# An antibody Fv against a Bacillales GNAT family N-acetyltransferase

Target acetyltransferase: MEIKTGENKFYIGNDSGDPDAELHYEPTDSKLINIDHTYVSESLRGQGVGEMLVEKVVDYARQEGVQITASCPFAKKELSNRSEFEDVLATK

Starting Fv: VH: QVQLVQSGAEVKKPGASVKVSCKAFGYTFTRDVIHWVRQAPGQGLEWVGWIDISKDLTNYAQKFQGRVTMTRDTSISTAYMELSRLRSDDTAVYYCARSDRKTQAFDIWGQGTMVTVSS VL: DIQMTQSPSSVSASVGDRVTIACRASESVKFVLNWYQQRPGKAPQLLIYAADYLLSGVPSRFSGSGSGTDFTLTINSLQPEDFATYYCQQYYTDRVTFGGGTKLEIK

The two are predicted to dock like this:
Amino acid sequence: MEIKTGENKFYIGNDSGDPDAELHYEPTDSKLINIDHTYVSESLRGQGVGEMLVEKVVDYARQEGVQITASCPFAKKELSNRSEFEDVLATK
Amino acid sequence: QVQLVQSGAEVKKPGASVKVSCKAFGYTFTRDVIHWVRQAPGQGLEWVGWIDISKDLTNYAQKFQGRVTMTRDTSISTAYMELSRLRSDDTAVYYCARSDRKTQAFDIWGQGTMVTVSS
Amino acid sequence: DIQMTQSPSSVSASVGDRVTIACRASESVKFVLNWYQQRPGKAPQLLIYAADYLLSGVPSRFSGSGSGTDFTLTINSLQPEDFATYYCQQYYTDRVTFGGGTKLEIK
Repeated sequence: MEIKTGENKFYIGNDSGDPDAELHYEPTDSKLINIDHTYVSESLRGQGVGEMLVEKVVDYARQEGVQITASCPFAKKELSNRSEFEDVLATK
Repeated sequence: QVQLVQSGAEVKKPGASVKVSCKAFGYTFTRDVIHWVRQAPGQGLEWVGWIDISKDLTNYAQKFQGRVTMTRDTSISTAYMELSRLRSDDTAVYYCARSDRKTQAFDIWGQGTMVTVSS
Repeated sequence: DIQMTQSPSSVSASVGDRVTIACRASESVKFVLNWYQQRPGKAPQLLIYAADYLLSGVPSRFSGSGSGTDFTLTINSLQPEDFATYYCQQYYTDRVTFGGGTKLEIK
């Protein structure tokens, strides 16, 4: 399955329809983004899709020189549980 | 008001089938996943399966494979669960529940449908 | 399928008590663990999602904790309306499973 890039989001499936999975973020500062929404459809659960979306936004943050906060529960927990993401985590 | 309203109680004989309906009110049904969960008298919750309304995809608990069919009619915002070859240990309250995209949990449940299987 | 084991199966407590209910998964569900309250004759109601997030409107005396395989629901200062059955649920995979339930009874 292919992760696609949209406006302030990464997703699987149809952008204009109902995507099968998505992660949305908002810029909150010139060097800071906040992940505010993560969704994985039931048919995609248990396949690591949510983790892949978080990895995608981490790669994006590294490429753009920005840091990440998360208000959505999944992204917040995934980012805090993996030490390899510390380089892009904002503490506040 | 957002709610799920289920069809009324059923009494069936062993070997028959039952079809329970679950009608959605107050929201857009077509993007939902509807889960079915049953509860035998005095027992815990047992997941039966889900139907993804837009994709018309289903996934059933192994115990019910071959006996359960989940369908929907989007024109009347209704999901159905049909259980065939009923036996007495299928006696239970059957619930439908909506999976909420934000919480990824069952935030709205139907009132339950009692299905009694007896001779 | 992932088995969910709750303990205890029942507990007797008094109004004002603190109660802790445990839920263990047979394999990691990370933090995709939900808690439901079911009053007699009623459908279950969502209390907690993602292990420790309270649903809006749920009293702050309820709290959840844990990740991976071991999870806890805690009720501080029990109220009369809290006497019910509590279920944990994993929703990590495409096949949902529930714990066996914990019945909380008045002492």

The site on the target includes an acidic stretch (Asp18, Asp20 and Glu22), a segment running from Tyr39 on a strand through helical Glu42 to a loop bearing Arg45 and Gly46, and a helix carrying Pro73, Phe74, Lys77 and Glu78. The heavy chain faces the acidic stretch, the light chain covers the Phe74 helix, and the two converge on Glu42 and Arg45. Numbering is sequential along each chain.

All structures and changes in binding described here are computed, and none is a laboratory measurement. Each mutant is built on and compared with the best design so far, called the reference.

## CDR-H2, CDR-H3 and CDR-L3

The first mutant has arginine in place of heavy-chain Lys55, glutamine in place of light-chain Leu55 and threonine in place of light-chain Asp94. The modelled interaction gets stronger. In CDR-H2, the arginine keeps lysine's salt bridge to target Asp20, packs against that residue and adds hydrogen bonds to the backbone of Asp18 and Pro19. In CDR-L3, Thr94 hydrogen-bonds to the backbone of target Glu42 and Arg45, residues the aspartate only grazed. Neither side chain at light-chain position 55, in CDR-L2, makes a lasting contact. The contributions cannot be separated, and all three edits pass into the reference.

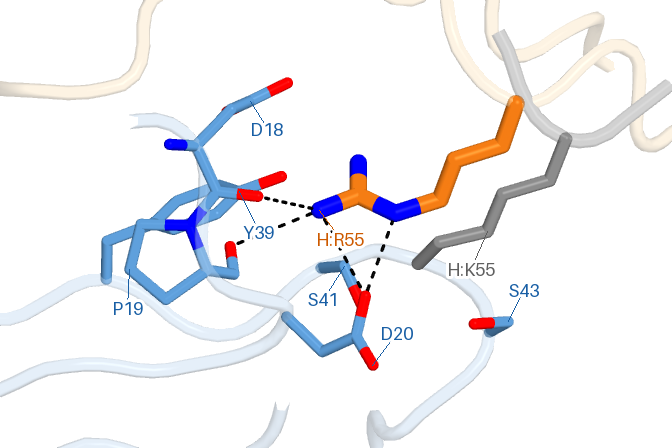
Arginine (orange) in place of heavy-chain Lys55 (gray), with target residues including Asp18, Pro19 and Asp20 in blue. The close-ups each come from a single predicted structure, whose polar contacts are dashed; the discussion ignores those that don't recur across predictions.

With glycine in place of heavy-chain Arg55, tyrosine in place of heavy-chain Arg101 and phenylalanine in place of light-chain Tyr91, the modelled interface deteriorates sharply. No reliable pose emerges, so only the old contacts offer clues. Arg55 and Arg101 (CDR-H3) pair with target Asp20 and Asp18, while Tyr91 (CDR-L3) hydrogen-bonds to Glu42. Removing both charges and the hydroxyl plausibly leaves those carboxylates short of partners.

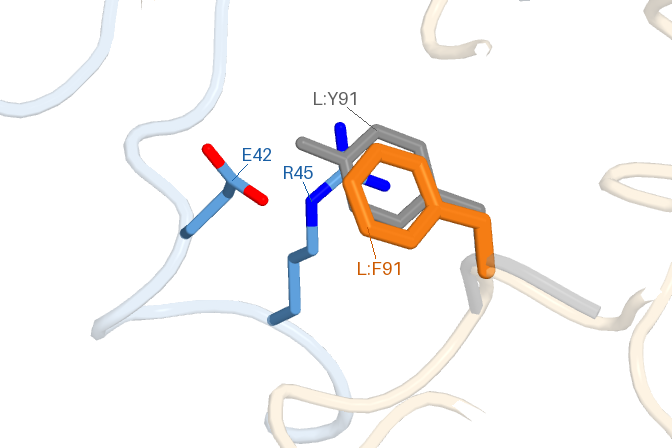
Phenylalanine in place of light-chain Tyr91, beside target Glu42 and Arg45.

Histidine in place of heavy-chain Ser99, in CDR-H3, is predicted to be deleterious. It hydrogen-bonds to target Glu42 as serine does and also packs against it, but heavy-chain Gln104 loses its packing against target Arg45. The ring may crowd a spot better suited to a small hydroxyl.

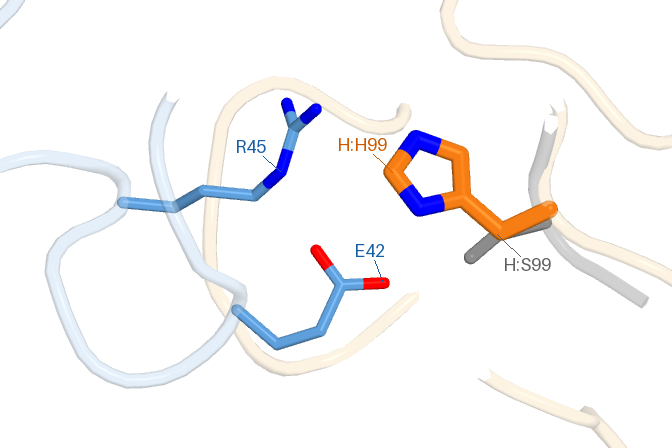
Histidine in place of heavy-chain Ser99, with target Glu42 and Arg45.

Next come glutamate in place of heavy-chain Arg55 and tryptophan in place of light-chain Thr94. The modelled interaction gets much weaker, and the Fv cannot be placed with confidence. In the old pose, glutamate would face the like charge of target Asp20, and a bulky indole would replace threonine's hydrogen bonds to the target backbone. Either could contribute.

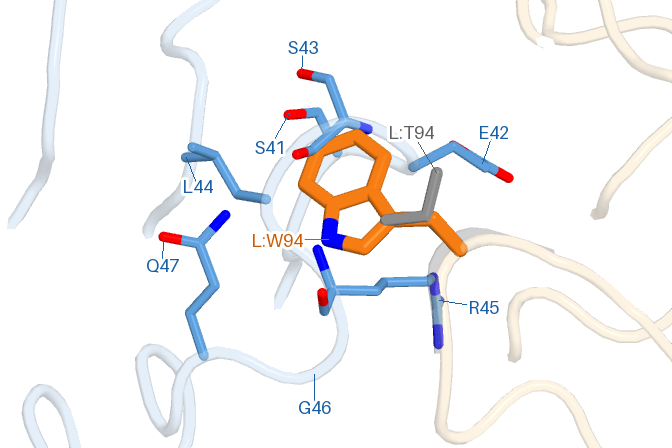
Tryptophan in place of light-chain Thr94, laid onto the reference pose near target Ser41 through Gln47.

Three conservative edits follow: lysine in place of heavy-chain Arg55, serine in place of light-chain Thr94 and lysine in place of light-chain Arg95. Together they are predicted to be deleterious. Lys55 retains only the salt bridge to target Asp20, Ser94 hardly reaches target Glu42 and Arg45, and position 95 has no stable contact before or after. A new hydrogen bond from heavy-chain His35 to target Glu42 does not make up the difference.

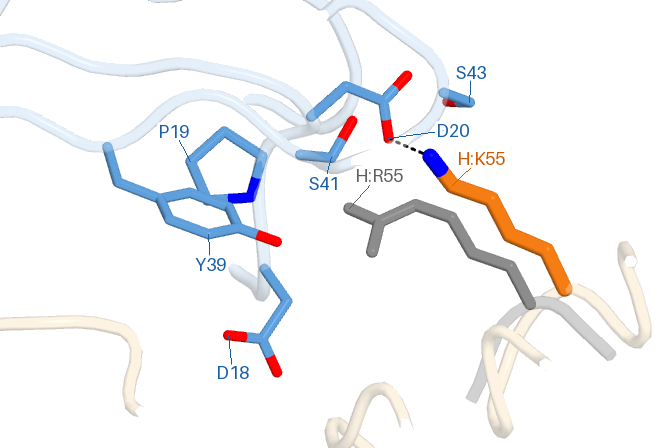
Lysine in place of heavy-chain Arg55, near target Asp18, Pro19, Asp20 and Ser43.

When lysine in place of heavy-chain Arg55 is the sole edit, the modelled interaction again gets weaker. The salt bridge to target Asp20 survives, but the packing and the backbone hydrogen bonds disappear. Positive charge alone therefore seems insufficient: arginine's flat guanidinium group offers more surface and more widely spread hydrogen-bond donors than lysine's amine.

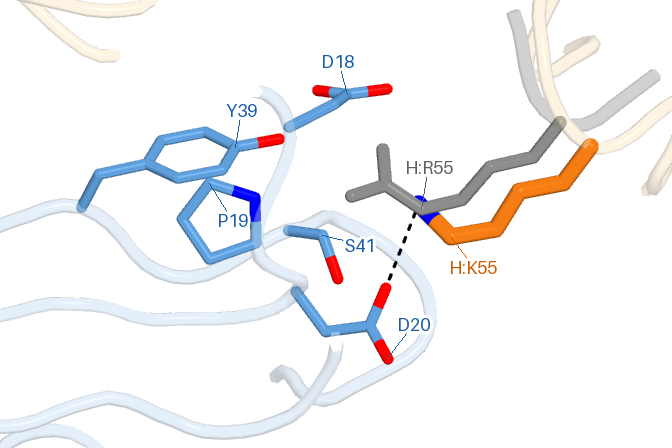
Lysine in place of heavy-chain Arg55, facing target Asp18, Pro19 and Asp20.

## Around target Glu42 and the acidic stretch

Isoleucine in place of light-chain Tyr91 is predicted to be neutral. It keeps the packing and backbone hydrogen bond with target Arg45 but gives up the contacts with Glu42, which gains a hydrogen bond from heavy-chain His35. The tyrosine hydroxyl appears dispensable, perhaps because another donor steps in. The reference retains Tyr91.

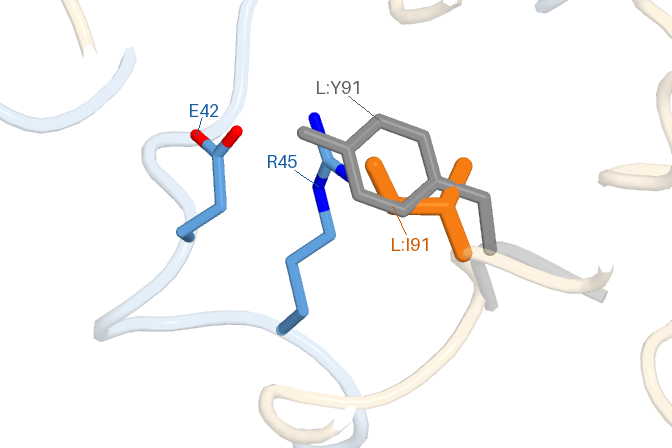
Isoleucine in place of light-chain Tyr91, next to target Glu42 and Arg45.

Arginine in place of heavy-chain His35, in CDR-H1, is paired with glutamine in place of light-chain Tyr91, and the modelled interface deteriorates. Arg35 forms a salt bridge with target Glu42, but Gln91 keeps only its backbone bond to Arg45. Heavy-chain Ser99 also loses its hydrogen bond to Glu42, and heavy-chain Arg55 its bonds to the target backbone. The new charge pair seems not to repay the disturbed network.

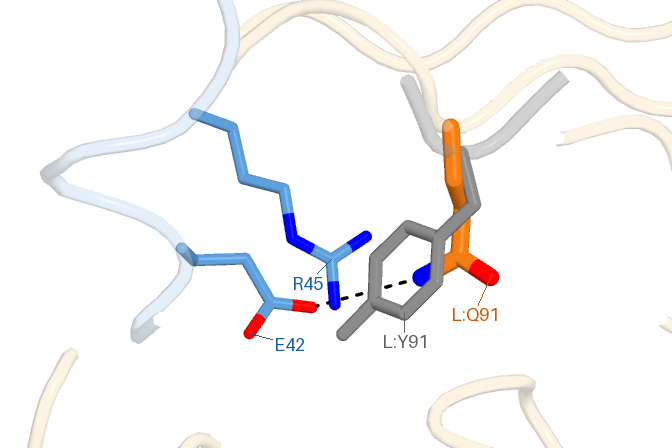
Glutamine in place of light-chain Tyr91, with target Glu42 and Arg45.

In the heavy chain, arginine in place of Ser99 with tryptophan in place of Arg101 is predicted to be strongly deleterious. Arg99 pairs with target Glu42 but lies close to the positive Arg45. Trp101 rests against target His37, abandoning the salt bridge to Asp18 and the packing with Tyr39. Heavy-chain Trp50 and Gln104 lose packing against target Ser43 and Arg45, respectively. Repulsion and poorer fit may both be involved.

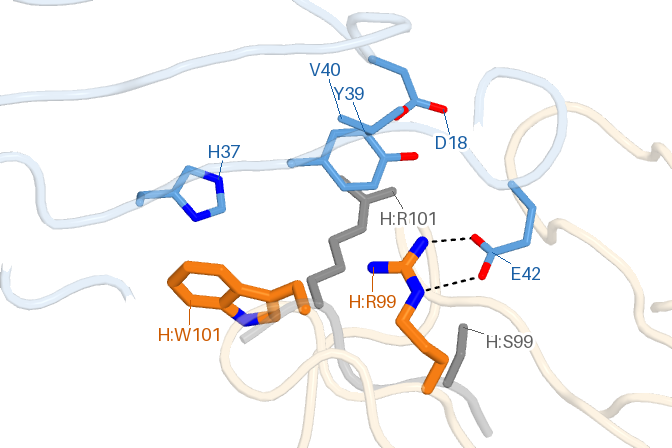
Tryptophan in place of heavy-chain Arg101 and arginine in place of Ser99, among target Asp18, His37, Tyr39 and Glu42.

Combining lysine in place of heavy-chain Arg55 with serine in place of light-chain Thr94 makes the modelled interaction weaker. Both positions lose their hydrogen bonds to the target backbone. Since the lysine is unfavorable by itself, this mutant does not establish a separate cost for serine.

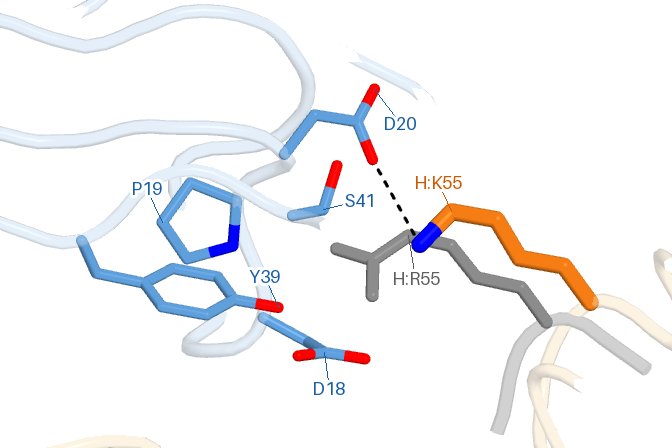
Lysine in place of heavy-chain Arg55, shown with target Asp18, Asp20 and Tyr39.

Arginines in place of both heavy-chain Ser99 and light-chain Thr94 cause the modelled interface to deteriorate severely. There is no dependable pose to inspect. Both original residues are small hydrogen-bonding partners of target Glu42, and long cations probably fit poorly so near target Arg45.

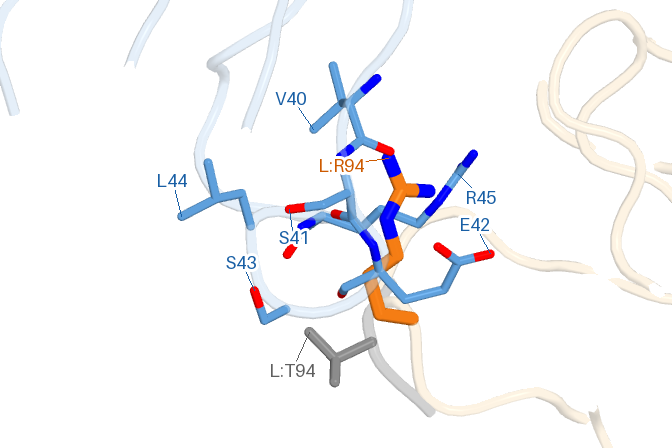
Arginine in place of light-chain Thr94, laid onto the reference pose beside target Val40 through Arg45.

With asparagine in place of heavy-chain Arg55, the modelled interaction gets far weaker. The short, neutral amide makes no persistent contact, and heavy-chain Arg101 loses its salt bridge to target Asp18 as well. Together with the lysine mutant, this suggests that position 55 needs reach and charge as well as arginine's shape.

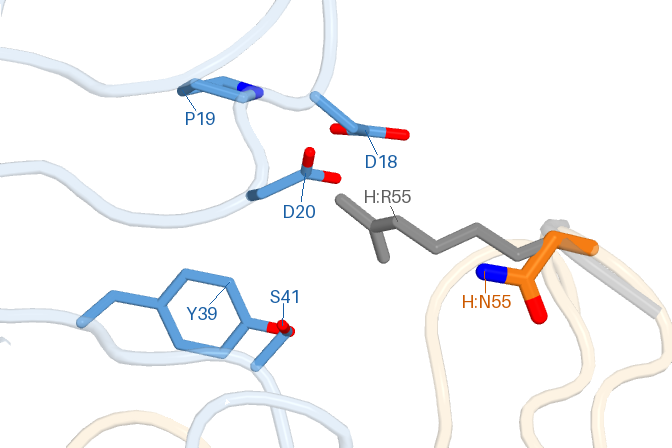
Asparagine in place of heavy-chain Arg55, with target Asp18, Pro19 and Asp20.

Tryptophan in place of light-chain Thr94, now on its own, is predicted to be deleterious. Despite its size, the indole only brushes target Glu42 and Arg45, and the bonds to their backbone are gone. The setback is smaller than when heavy-chain Glu55 accompanies it, implying that the glutamate carries its own cost.

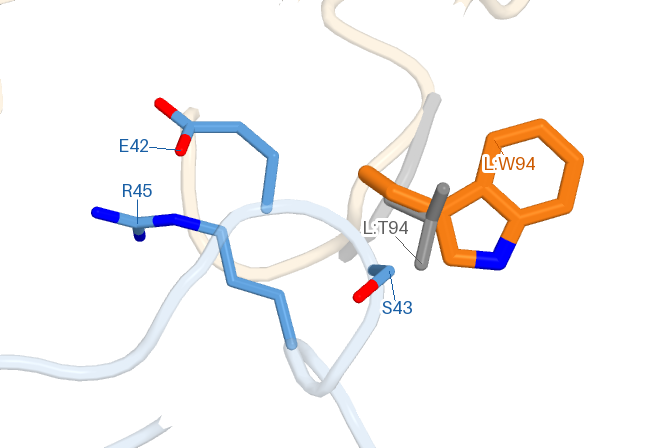
Tryptophan in place of light-chain Thr94, near target Glu42, Ser43 and Arg45.

## The target's Phe74 helix

Tyrosine goes in place of light-chain Val32, in CDR-L1, and the modelled interface improves. Valine scarcely meets target Arg45, whereas tyrosine packs against Phe74. Heavy-chain Gln104 shifts its packing from Arg45 to Phe74, and light-chain Phe31 gains contact with target Glu78. At target Glu42, heavy-chain His35 supplies a hydrogen bond as light-chain Tyr91 lets go. The larger ring probably fills space beside the helix that valine leaves open. This mutant becomes the reference.

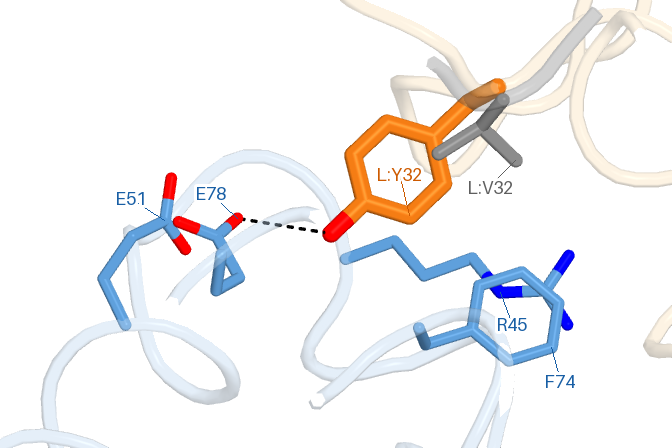
Tyrosine in place of light-chain Val32, among target Arg45, Glu51, Phe74 and Glu78.

Isoleucine in place of heavy-chain Thr103, with glutamate in place of light-chain Tyr53, leaves the modelled interaction essentially unchanged. Either residue at position 103, in CDR-H3, merely skims target Phe74. In CDR-L2, Glu53 still lies against target Pro73 and trades packing with Lys77 for a salt bridge, while heavy-chain Arg31 loses packing against target Asp18. Gains and losses may cancel, and neither edit is kept.

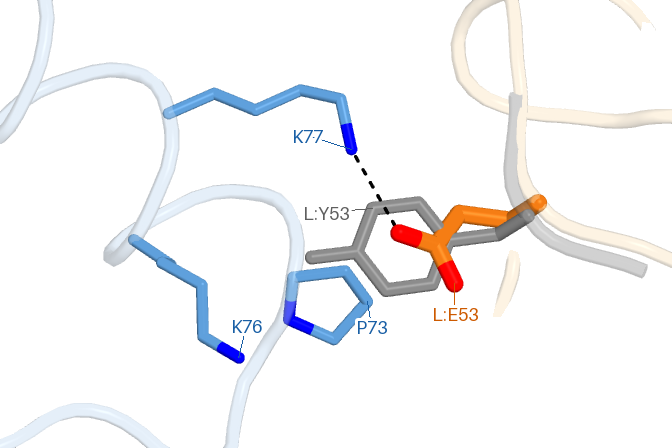
Glutamate in place of light-chain Tyr53, beside target Pro73, Lys76 and Lys77.

## The heavy-chain loops and CDR-L3

Serine in place of heavy-chain Arg31 and glutamate in place of heavy-chain His35, both in CDR-H1, are together predicted to be highly deleterious. Ser31 offers target Asp18 a hydrogen bond where arginine provides packing and a salt bridge. Glu35 replaces a hydrogen-bonding partner of target Glu42 with a like charge. These changes probably outweigh the packing that light-chain Tyr91 gains with target Arg45.

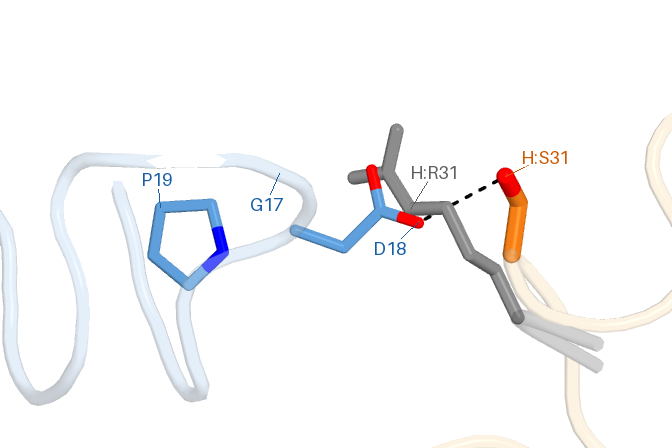
Serine in place of heavy-chain Arg31, with target Gly17, Asp18 and Pro19.

Another heavy-chain mutant has lysine in place of Arg55, aspartate in place of Ser99 and arginine in place of Gln104. The modelled interface deteriorates greatly. Lys55 keeps the salt bridge to target Asp20 without the packing, Arg104 meets Phe74 as glutamine does, and heavy-chain Arg31 loses packing against target Asp18. Asp99 sets a negative charge beside target Glu42 where serine made a hydrogen bond, a likely penalty that this combination cannot isolate.

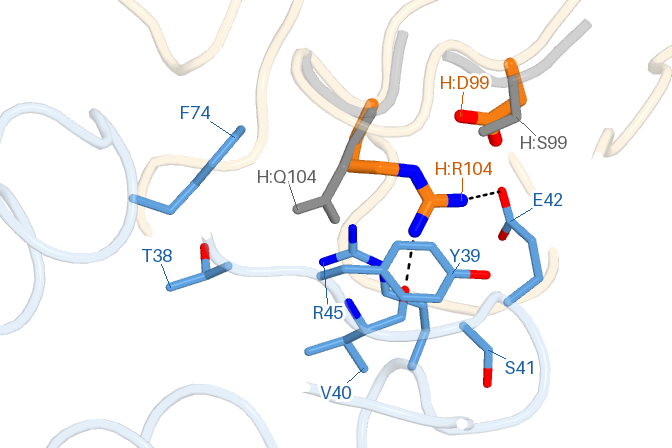
Arginine in place of heavy-chain Gln104 and aspartate in place of Ser99, near target Tyr39, Glu42, Arg45 and Phe74.

With aspartate in place of light-chain Thr94 and threonine in place of light-chain Val96, the modelled interaction gets stronger. In the reference, Thr94 packs against target Ser43 and Arg45, whereas Asp94, the starting residue, makes only glancing contact with Glu42 and Arg45. Position 96 has no consistent contact either way. The contacts do not explain the gain, and both CDR-L3 edits are carried forward.

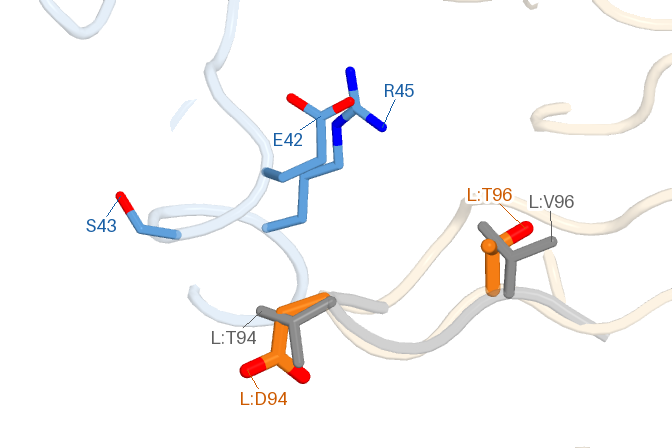
Aspartate in place of light-chain Thr94 and threonine in place of Val96, with target Glu42, Ser43 and Arg45.

## The whole interface

Best design of the series: VH: QVQLVQSGAEVKKPGASVKVSCKAFGYTFTRDVIHWVRQAPGQGLEWVGWIDISRDLTNYAQKFQGRVTMTRDTSISTAYMELSRLRSDDTAVYYCARSDRKTQAFDIWGQGTMVTVSS VL: DIQMTQSPSSVSASVGDRVTIACRASESVKFYLNWYQQRPGKAPQLLIYAADYLQSGVPSRFSGSGSGTDFTLTINSLQPEDFATYYCQQYYTDRTTFGGGTKLEIK

This Fv differs from the start by heavy-chain Arg55 and light-chain Tyr32, Gln55 and Thr96. Its interface is modelled with confidence, and its predicted interaction is far stronger than that of the starting Fv.

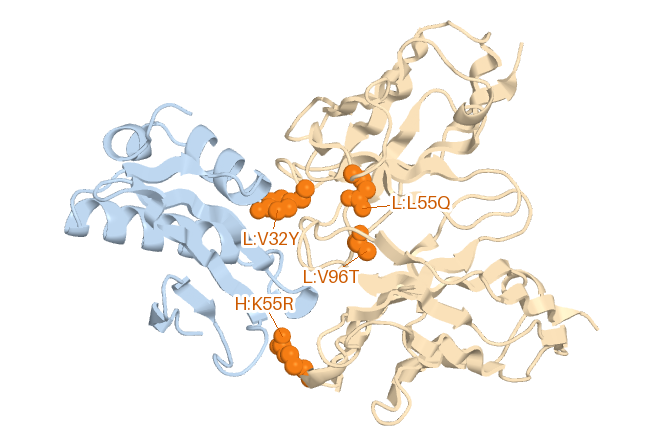
The final complex, with the target pale blue, the Fv pale orange and side chains that differ from the start as orange spheres.

At the target's acidic stretch, the predictions favor heavy-chain arginines. The clearest case is Arg55 opposite Asp20, where both lysine and asparagine fall short. Arg31 lies against target Asp18, and Arg101 finishes against Tyr39 and Glu22, although these two arginines are replaced only alongside other edits.

Around target Glu42, they favor the hydrogen-bond donors heavy-chain Ser99 and His35, with packing from heavy-chain Val33 and Trp50. Extra bulk at position 99 is best avoided. So, more tentatively, is a charged replacement at 35 or 99: every combination containing one fares worse, even when it forms a salt bridge. Nearby, light-chain position 91 tolerates isoleucine, and position 94 accommodates threonine or aspartate, depending on context, but disfavors tryptophan.

Along the target's Phe74 helix, the predictions favor aromatic packing, with light-chain Tyr32 supported by a single-edit comparison. Light-chain Phe31 and Tyr53 extend that surface, though the latter appears replaceable. Complementary charges complete the patch, with light-chain Lys30 facing target Glu51 and Glu78, and light-chain Asp52 facing target Lys77.